# Mutations in a minibinder against endodeoxyribonuclease RusA

Target, endodeoxyribonuclease RusA: MSVIDITLKGRPITKKNHGRITKNGDKRGYISSETYMNYEDACLWQLAGKKLHISGIVVVECKYYLPNKRSWPDLIGLLQATSDILAKAKVIDDDKWICSYGESCIAGIDKDNPRAEIRIMDRRNAVLEQLLK

Starting binder: QSEEERVEEIIKRAAKRFDLDPESLIYQFKKQLSKSPKRKKQILKSFAKFVRELSEEQEEELRKKQ

Folding the sequences together gives this model.
């Protein structure tokens, strides 16, 4: 069984959470497409130099640590972003091969070190063969 | 020497310093730039931030060993 453990530093951000313009024209609660692209870029830099790869059907378990309670993201949005990032970085073959997210959750608040702690596990074993029979 | 060549040299230097694969970093830079050419400055800022964070981690590790 192959296992990869990854820490992606930075505030976890979803692709689709664009928010709204708030009072005084400020973007309080707003997460722009540019803000997500900056997060994605940062994640891709953190992954690009490490030559991490796990093939086939995988479990991707993500524990997210947010910096505060503002602009609280939905877990599904975070998982979608991380899955896409892992596929773009070629850490996994394609996000469609993720068969489970395990016990993924928003795990807490860490003002000084917002991050995603990710474990990727190979799952093309006898359990999956039984499901296909 | 083109600006792209200068950026690639900066990336190679950082990769060597932190024992990272320079070719995958250069590939990542080119891929990000081709997808969003208008964001060149932001892409380079994200790389600079990434390098700063690696440097800070390295310094923190040294302090813990002392």
């Amino acid at each position: 069984m192959s296992v990869i453990d990854i820490t992606l530093k930075g505030r976890p951000i979803t692709k689709k959470n664009h928010g709204r313009i708030t009072k005084n024209g400020d973007k309080r609660g707003y997460i722009s497409s540019e803000t997500y692209m900056n997060y994605e870029d940062a994640c891709l830099w953190q992954l690009a130099g490490k030559k991490l790869h796990i093939s086939g059907i995988v479990v991707v378990e993500c524990k997210y640590y947010l910096p505060n309670k503002r602009s609280w993201p939905d877990l599904i949005g975070l998982l979608q972003a991380t899955s896409d990032i892992l596929a773009k970085a070629k850490v996994i073959d394609d996000d469609k091969w993720i068969c489970s997210y395990g016990e993924s959750c928003i795990a807490g608040i860490d003002k000084d070190n917002p991050r995603a702690e990710i474990r990727i596990m190979d799952r093309r074993n006898a359990v999956l063969e039984q499901l296909l029979k | 020497q083109s600006e792209e060549e200068r950026v690639e040299e900066i990336i190679k230097r950082a990769a060597k310093r932190f024992d990272l694969d320079p070719e995958s970093l250069i590939y990542q830079f080119k891929k990000q730039l081709s997808k969003s050419p208008k964001r060149k400055k932001q892409i380079l800022k994200s790389f600079a931030k990434f390098v700063r964070e690696l440097s800070e981690e390295q310094e923190e590790e040294l302090r813990k060993k002392q």

All structures and outcomes here are computed, not measured, with each effect inferred by comparing predicted interfaces.

## R39M

Problem: The binder's Arg39, in a loop, packs against target Met37, hydrogen-bonds to Asn38 and forms a salt bridge with Asp41. What happens to predicted affinity when R39M is introduced?

Solution: It falls sharply, and the starting design remains the parent sequence, the best design so far. The variant has no reliable modelled placement on the target. Methionine is long and flexible but lacks arginine's charge and hydrogen-bond donors, which probably anchor this loop.

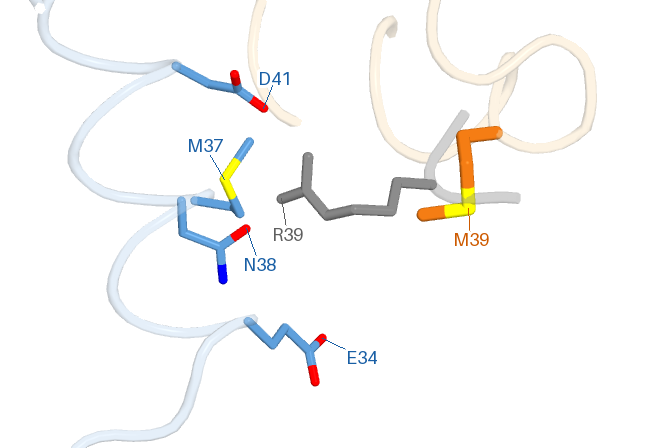
R39M beside target Glu34, Met37, Asn38 and Asp41, with the old side chain gray, the new one orange and target residues blue. Only one of the repeated predictions is pictured each time, with dashes for its possible hydrogen bonds; the description keeps to bonds found in a majority of the models.

## F29Y

Problem: Phe29, in the binder's second helix, rests against target Trp45. How does predicted binding shift, if at all, with F29Y?

Solution: It hardly shifts, and the parent sequence stays. Tyrosine keeps the contact with Trp45, although binder Gln32 loses its hydrogen bond to target Asp41. The ring seems to be what counts, with the added hydroxyl simply tolerated.

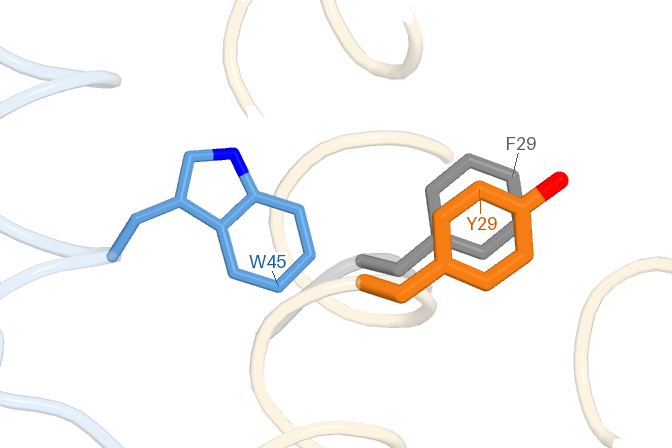
F29Y with target Trp45.

## L25F

Problem: Leu25, in the binder's second helix, lies against target Trp45, Ala48 and Gly49. Does L25F make a better or a worse binder in the prediction?

Solution: A much worse one, so it is dropped. Phenylalanine reaches Trp45 and Ala48 but not Gly49. Binder Asp21 and Lys31 lose hydrogen bonds to the target backbone, and binder Gln28 leaves Ala48. The rigid ring may be too bulky here, pushing its neighbors out of position.

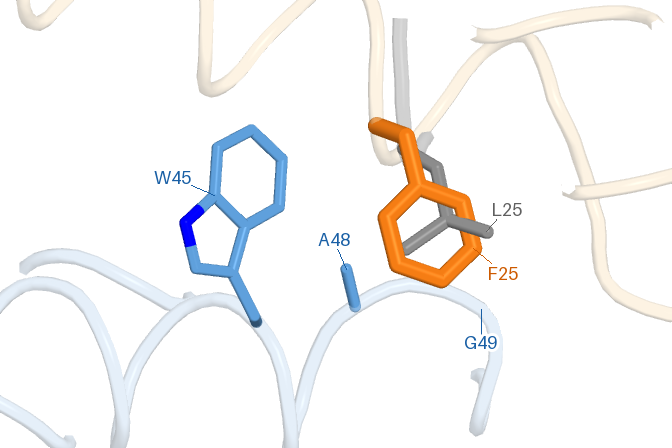
L25F with target Trp45, Ala48 and Gly49.

## I11Y

Problem: Ile11, in the binder's first helix, only grazes target Trp45. What does I11Y do to predicted affinity?

Solution: Affinity is predicted to fall steeply, and the mutation is discarded. No convincing arrangement of the complex emerges. So faint a contact does not explain the loss, though tyrosine might disturb packing among the binder's own helices.

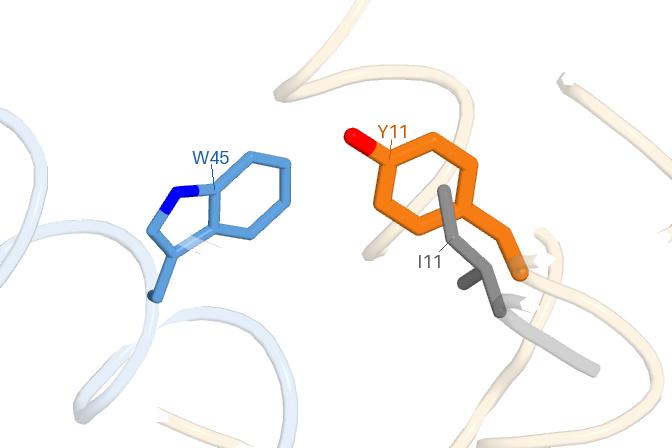
I11Y with target Trp45.

## F47Y

Problem: Phe47, in the binder's third helix, packs against target Trp45. Which way, if either, does predicted binding move with F47Y?

Solution: It moves far downward, leaving the parent sequence unchanged. The variant's position on the target becomes uncertain. The hydroxyl accepted at binder position 29 is not accepted here, perhaps because this site has no room beyond the tip of the ring.

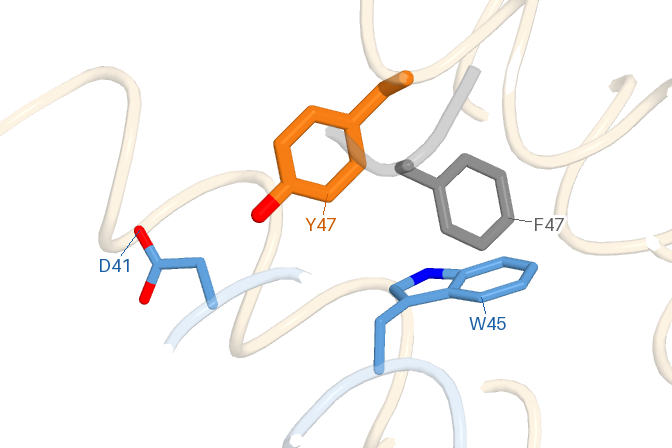
F47Y with target Asp41 and Trp45.

## K35E

Problem: Lys35, in the binder's second helix, sits close to target Lys88, which is also positively charged. Is the K35E variant predicted to be a better or a worse binder?

Solution: A better binder, and it becomes the parent sequence. Glu35 makes no consistent contact with the target. The gain therefore probably comes from relieving repulsion with Lys88, as no stable salt bridge takes its place.

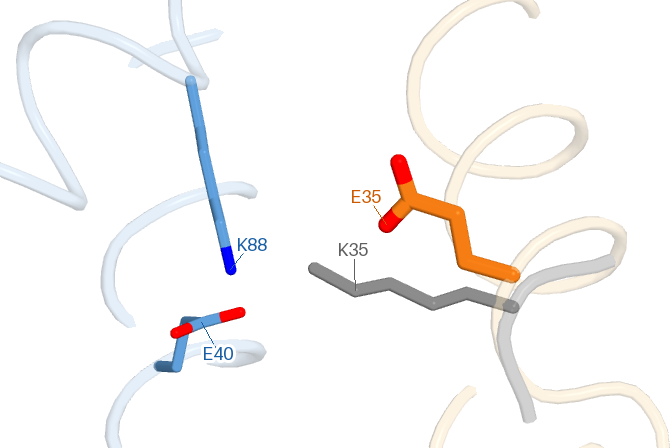
K35E with target Glu40 and Lys88.

## D21Y

Problem: In the new parent sequence, the binder's loop residue Asp21 leans on target Lys51. What happens to predicted affinity with D21Y?

Solution: It falls, and Asp21 is retained. Tyr21 packs against target Lys50 and Lys51 and makes a backbone-to-backbone hydrogen bond with Gly49, while binder Lys31 loses its hydrogen bond to the backbone of target Lys88. That more distant loss may outweigh the local additions, but the contacts leave the cause open.

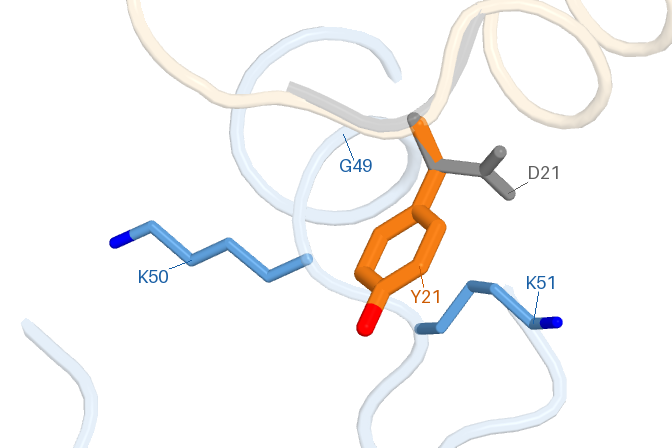
D21Y with target Gly49, Lys50 and Lys51.

## S24G

Problem: Ser24, in the binder's second helix, now only brushes target Ala48 and Lys51. Does predicted binding shift with S24G, and in which direction?

Solution: It shifts upward, and S24G joins K35E in the parent sequence. Gly24 itself is scarcely in contact with Ala48, but binder Asp21 now packs against target Gly49, and binder Tyr27 against target Lys90. Binder Arg39 gives up a salt bridge to target Glu34 and its hydrogen bond to Asn38. Removing the side chain may let this part of the helix settle closer, despite glycine's usual cost to helix stability.

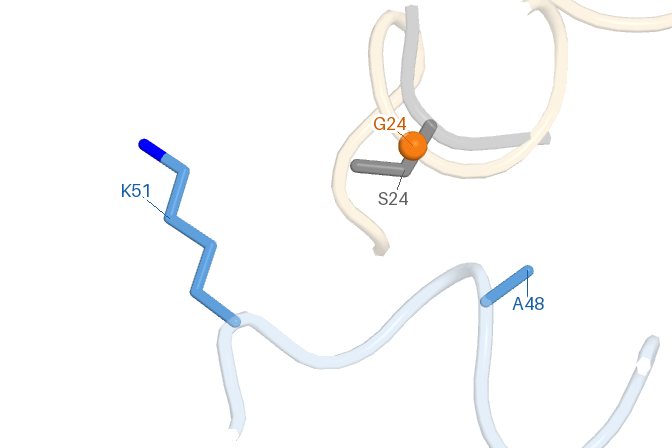
S24G with target Ala48 and Lys51.

## F50W

Problem: Phe50, in the binder's third helix, sits against target Trp45 and Gln46. Would F50W be expected to give a better or a worse binder?

Solution: A worse binder is predicted, so Phe50 stays. Tryptophan touches the same target residues, and the contacts offer no clear explanation. Its larger ring system may simply fit less comfortably.

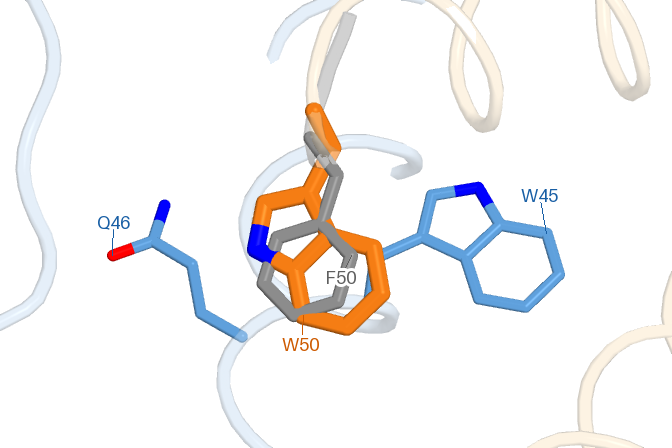
F50W with target Trp45 and Gln46.

## R39I

Problem: The binder's loop residue Arg39 currently packs against target Met37 and forms a salt bridge with Asp41. How does predicted affinity respond to R39I?

Solution: It drops a long way, and the variant is set aside. Ile39 has no lasting contact with the target. Together with R39M, this suggests that hydrophobic packing cannot replace a long, positive side chain reaching Asp41.

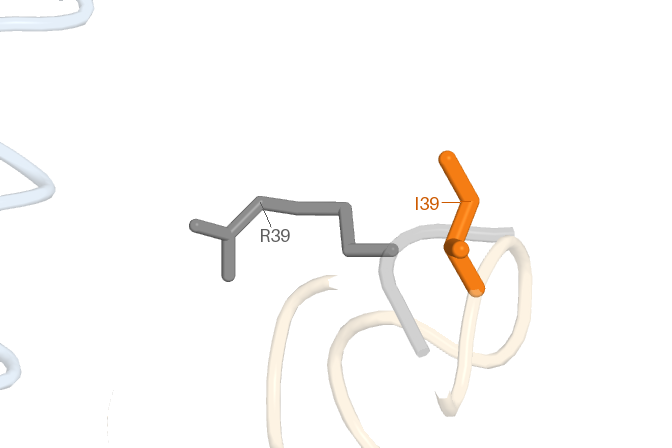
R39I, with the old binder laid onto the new pose and no target residue near enough to be drawn.

## L25Q

Problem: Leu25, in the binder's second helix, still contacts target Trp45, Ala48 and Gly49. How does predicted binding shift, if at all, with L25Q?

Solution: It shifts strongly downward, and leucine is kept. The modelled complex has no dependable geometry. Glutamine is close to leucine in size, so the likely trouble is a polar amide on a largely nonpolar patch.

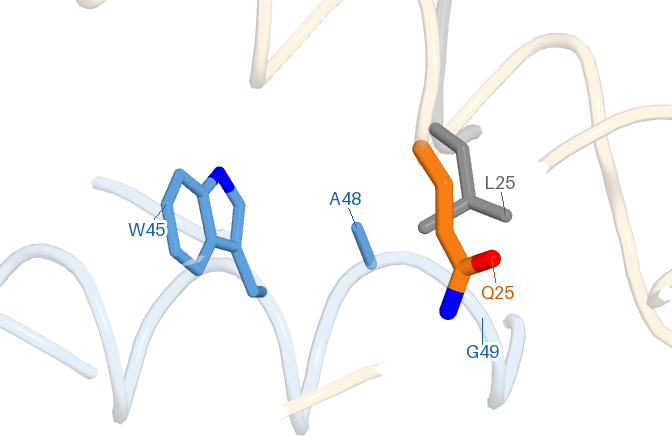
L25Q with target Trp45, Ala48 and Gly49.

## D21F

Problem: The binder's loop residue Asp21 now packs against target Gly49 and Lys51, and its backbone hydrogen-bonds to that of Gly49. Does D21F give a better or a worse predicted binder?

Solution: Neither; it stays comparable and is not adopted. Phe21 preserves those contacts and adds target Lys50, while binder Glu57 packs against target Lys9. The backbone bond needs no particular side chain, which may explain the tolerance. As with D21Y, tried on an earlier parent sequence, a ring reaching Lys50 brings no net gain.

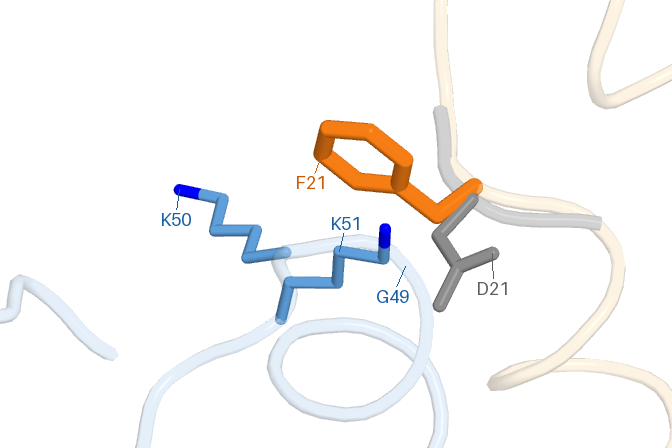
D21F with target Gly49, Lys50 and Lys51.

## F47G

Problem: In the binder's third helix, Phe47 presses its ring against target Trp45. What happens to predicted affinity when F47G is introduced?

Solution: It falls, and the parent sequence stands. Gly47 hardly reaches Trp45, while binder Ile11 now packs against that residue. This may partly make up for the missing ring. Deleting the side chain costs less than adding a hydroxyl did, although the parent sequences differ.

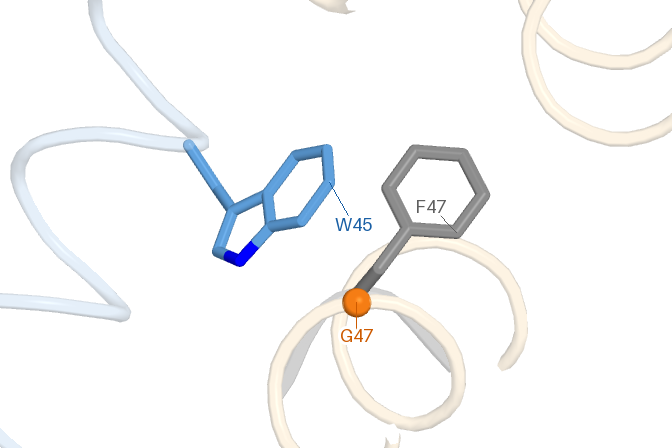
F47G with target Trp45.

## Q32R

Problem: Gln32, in the binder's second helix, hydrogen-bonds to target Asp41. What shift in predicted binding, if any, comes with Q32R?

Solution: An upward one, and the parent sequence now carries K35E, S24G and Q32R. Arg32 forms salt bridges with target Glu40 and Asp41 and packs against Glu40 and Leu44. Binder Arg39 regains its links to target Glu34 and Asn38. Binder Gln28 leaves Trp45 but hydrogen-bonds to the backbone of target Lys88. Arginine's charge and reach appear to suit this acidic patch well enough to outweigh its nearness to the positive Lys88.

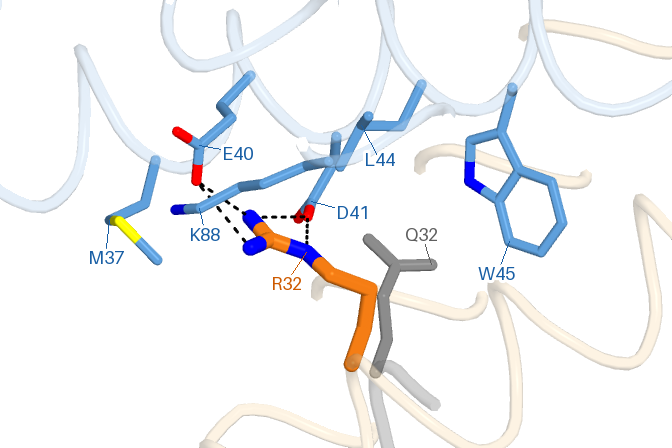
Q32R with target Met37, Glu40, Asp41, Leu44, Trp45 and Lys88.

## L25Q with Arg32 present

Problem: In this parent sequence, binder Leu25 keeps its place against target Trp45, Ala48 and Gly49. Does L25Q now make a better or a worse binder in the prediction?

Solution: A worse one, though by less than before, and it is again dropped. This time the complex has a defined arrangement, with Gln25 touching Trp45 and hydrogen-bonding to the backbone of Trp45 and Ala48. Arg32 may help hold the binder in place, but the new bonds apparently do not repay the loss of leucine's nonpolar packing.

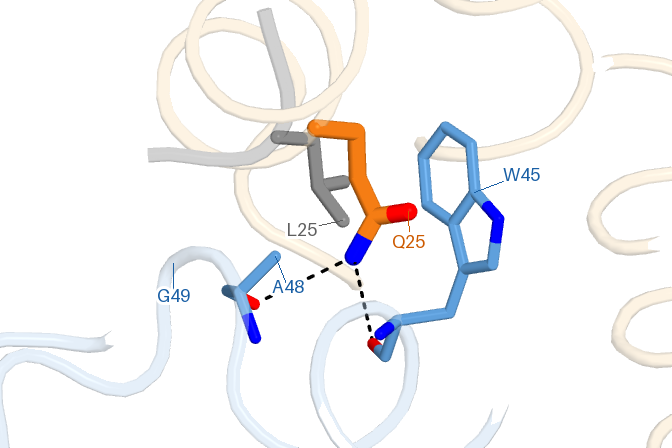
L25Q in the Arg32 binder, with target Trp45, Ala48 and Gly49.

## Q28N

Problem: Gln28, in the binder's second helix, packs against target Leu44 and Ala48 and hydrogen-bonds to the backbone of Lys88. What does Q28N do to predicted affinity?

Solution: It holds about steady, and Gln28 remains. The shorter asparagine misses the bond to Lys88 but touches Trp45 as well as Leu44 and Ala48. The lost bond and the added packing may roughly cancel.

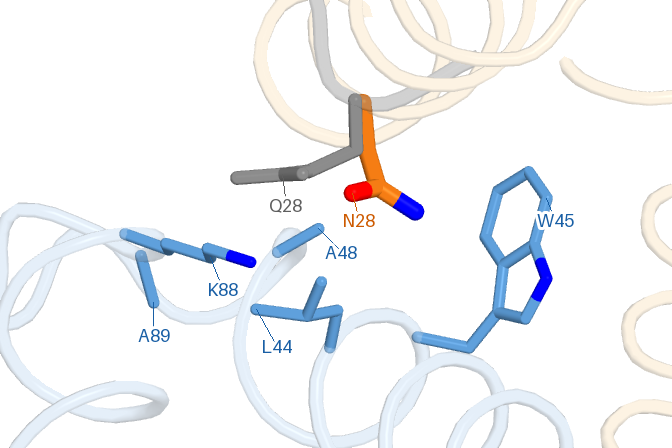
Q28N with target Leu44, Trp45, Ala48, Lys88 and Ala89.

## F50Q

Problem: Phe50, in the binder's third helix, lays its ring against target Trp45 and Gln46. How does predicted binding shift, if at all, with F50Q?

Solution: It shifts far downward, and the mutation is not kept. The prediction yields no trustworthy placement for the variant. With F50W also scoring below its parent sequence, the site seems to want a nonpolar ring of about phenylalanine's size.

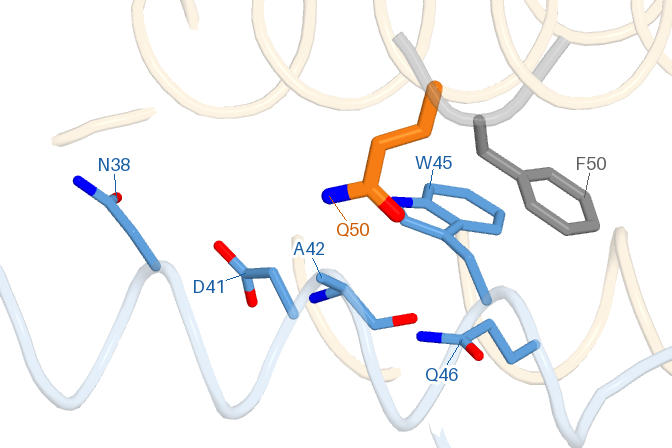
F50Q, with the variant laid onto the earlier design's pose beside target Asn38, Asp41, Ala42, Trp45 and Gln46.

## F47W

Problem: Phe47, in the binder's third helix, remains packed against target Trp45. Is F47W predicted to make a better or a worse binder?

Solution: A far worse binder, so the parent sequence is unchanged. Trp47 packs against target Asp41 and Trp45 and hydrogen-bonds to Asp41, but the whole binder moves. Binder Ile11, Arg32 and Arg39 pick up packing with target Trp45, Met37 and Glu34, respectively, while binder Asp21 loses its hold on target Gly49 and Lys51. The bigger ring probably levers that loop away. Across tyrosine, glycine and tryptophan, outgrowing this site appears more damaging than leaving it empty.

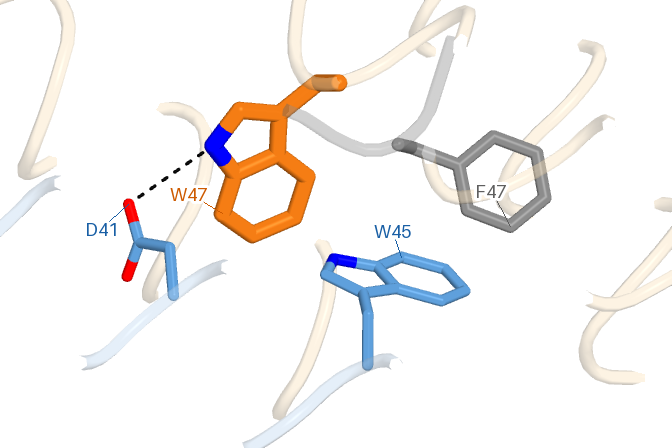
F47W with target Asp41 and Trp45.

## The resulting design

The best design carries S24G, Q32R and K35E. It is predicted to bind far better than the starting design, and its interface is modelled with confidence.

Final binder: QSEEERVEEIIKRAAKRFDLDPEGLIYQFKKRLSESPKRKKQILKSFAKFVRELSEEQEEELRKKQ

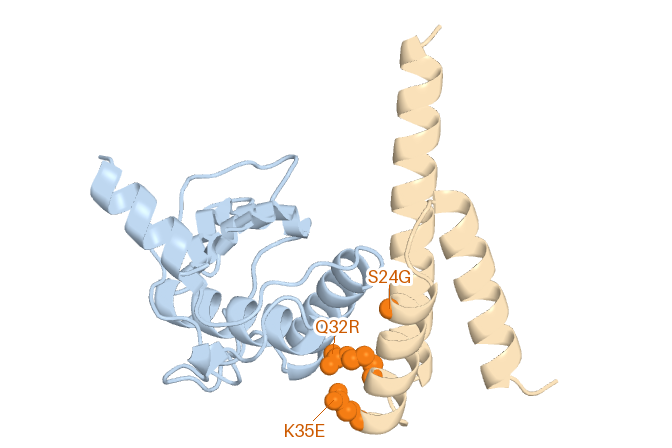
The whole final complex, with the target pale blue, the binder pale orange and the side chains that differ from the start as orange spheres.

## What RusA wants from a binder

The predictions favor a closely fitted nonpolar surface around target Trp45, formed by leucine at binder position 25 and phenylalanine at positions 47 and 50. Binder Ser46 also hydrogen-bonds to Trp45, though it was not varied.

Beside this surface, they favor long, positive side chains facing the target's acidic helix. Binder Arg32 pairs with target Glu40 and Asp41, and binder Arg39 with Glu34 and Asp41. At binder position 35, near target Lys88, glutamate is preferred to lysine.

Toward target Ala48 and Gly49, the predictions favor glycine over serine at binder position 24, and the best design retains the backbone bond from binder position 21 to Gly49. There is some latitude for phenylalanine at binder position 21, tyrosine at 29 and asparagine at 28, though none offers a predicted gain.

The changes to avoid, by these predictions, are larger or more polar side chains at binder positions 25, 47 and 50, loss of the ring at 47, hydrophobic replacements for Arg39, and tyrosine at 11 or 21. Added contacts do not guarantee stronger predicted binding, especially when they come at the expense of the fit elsewhere.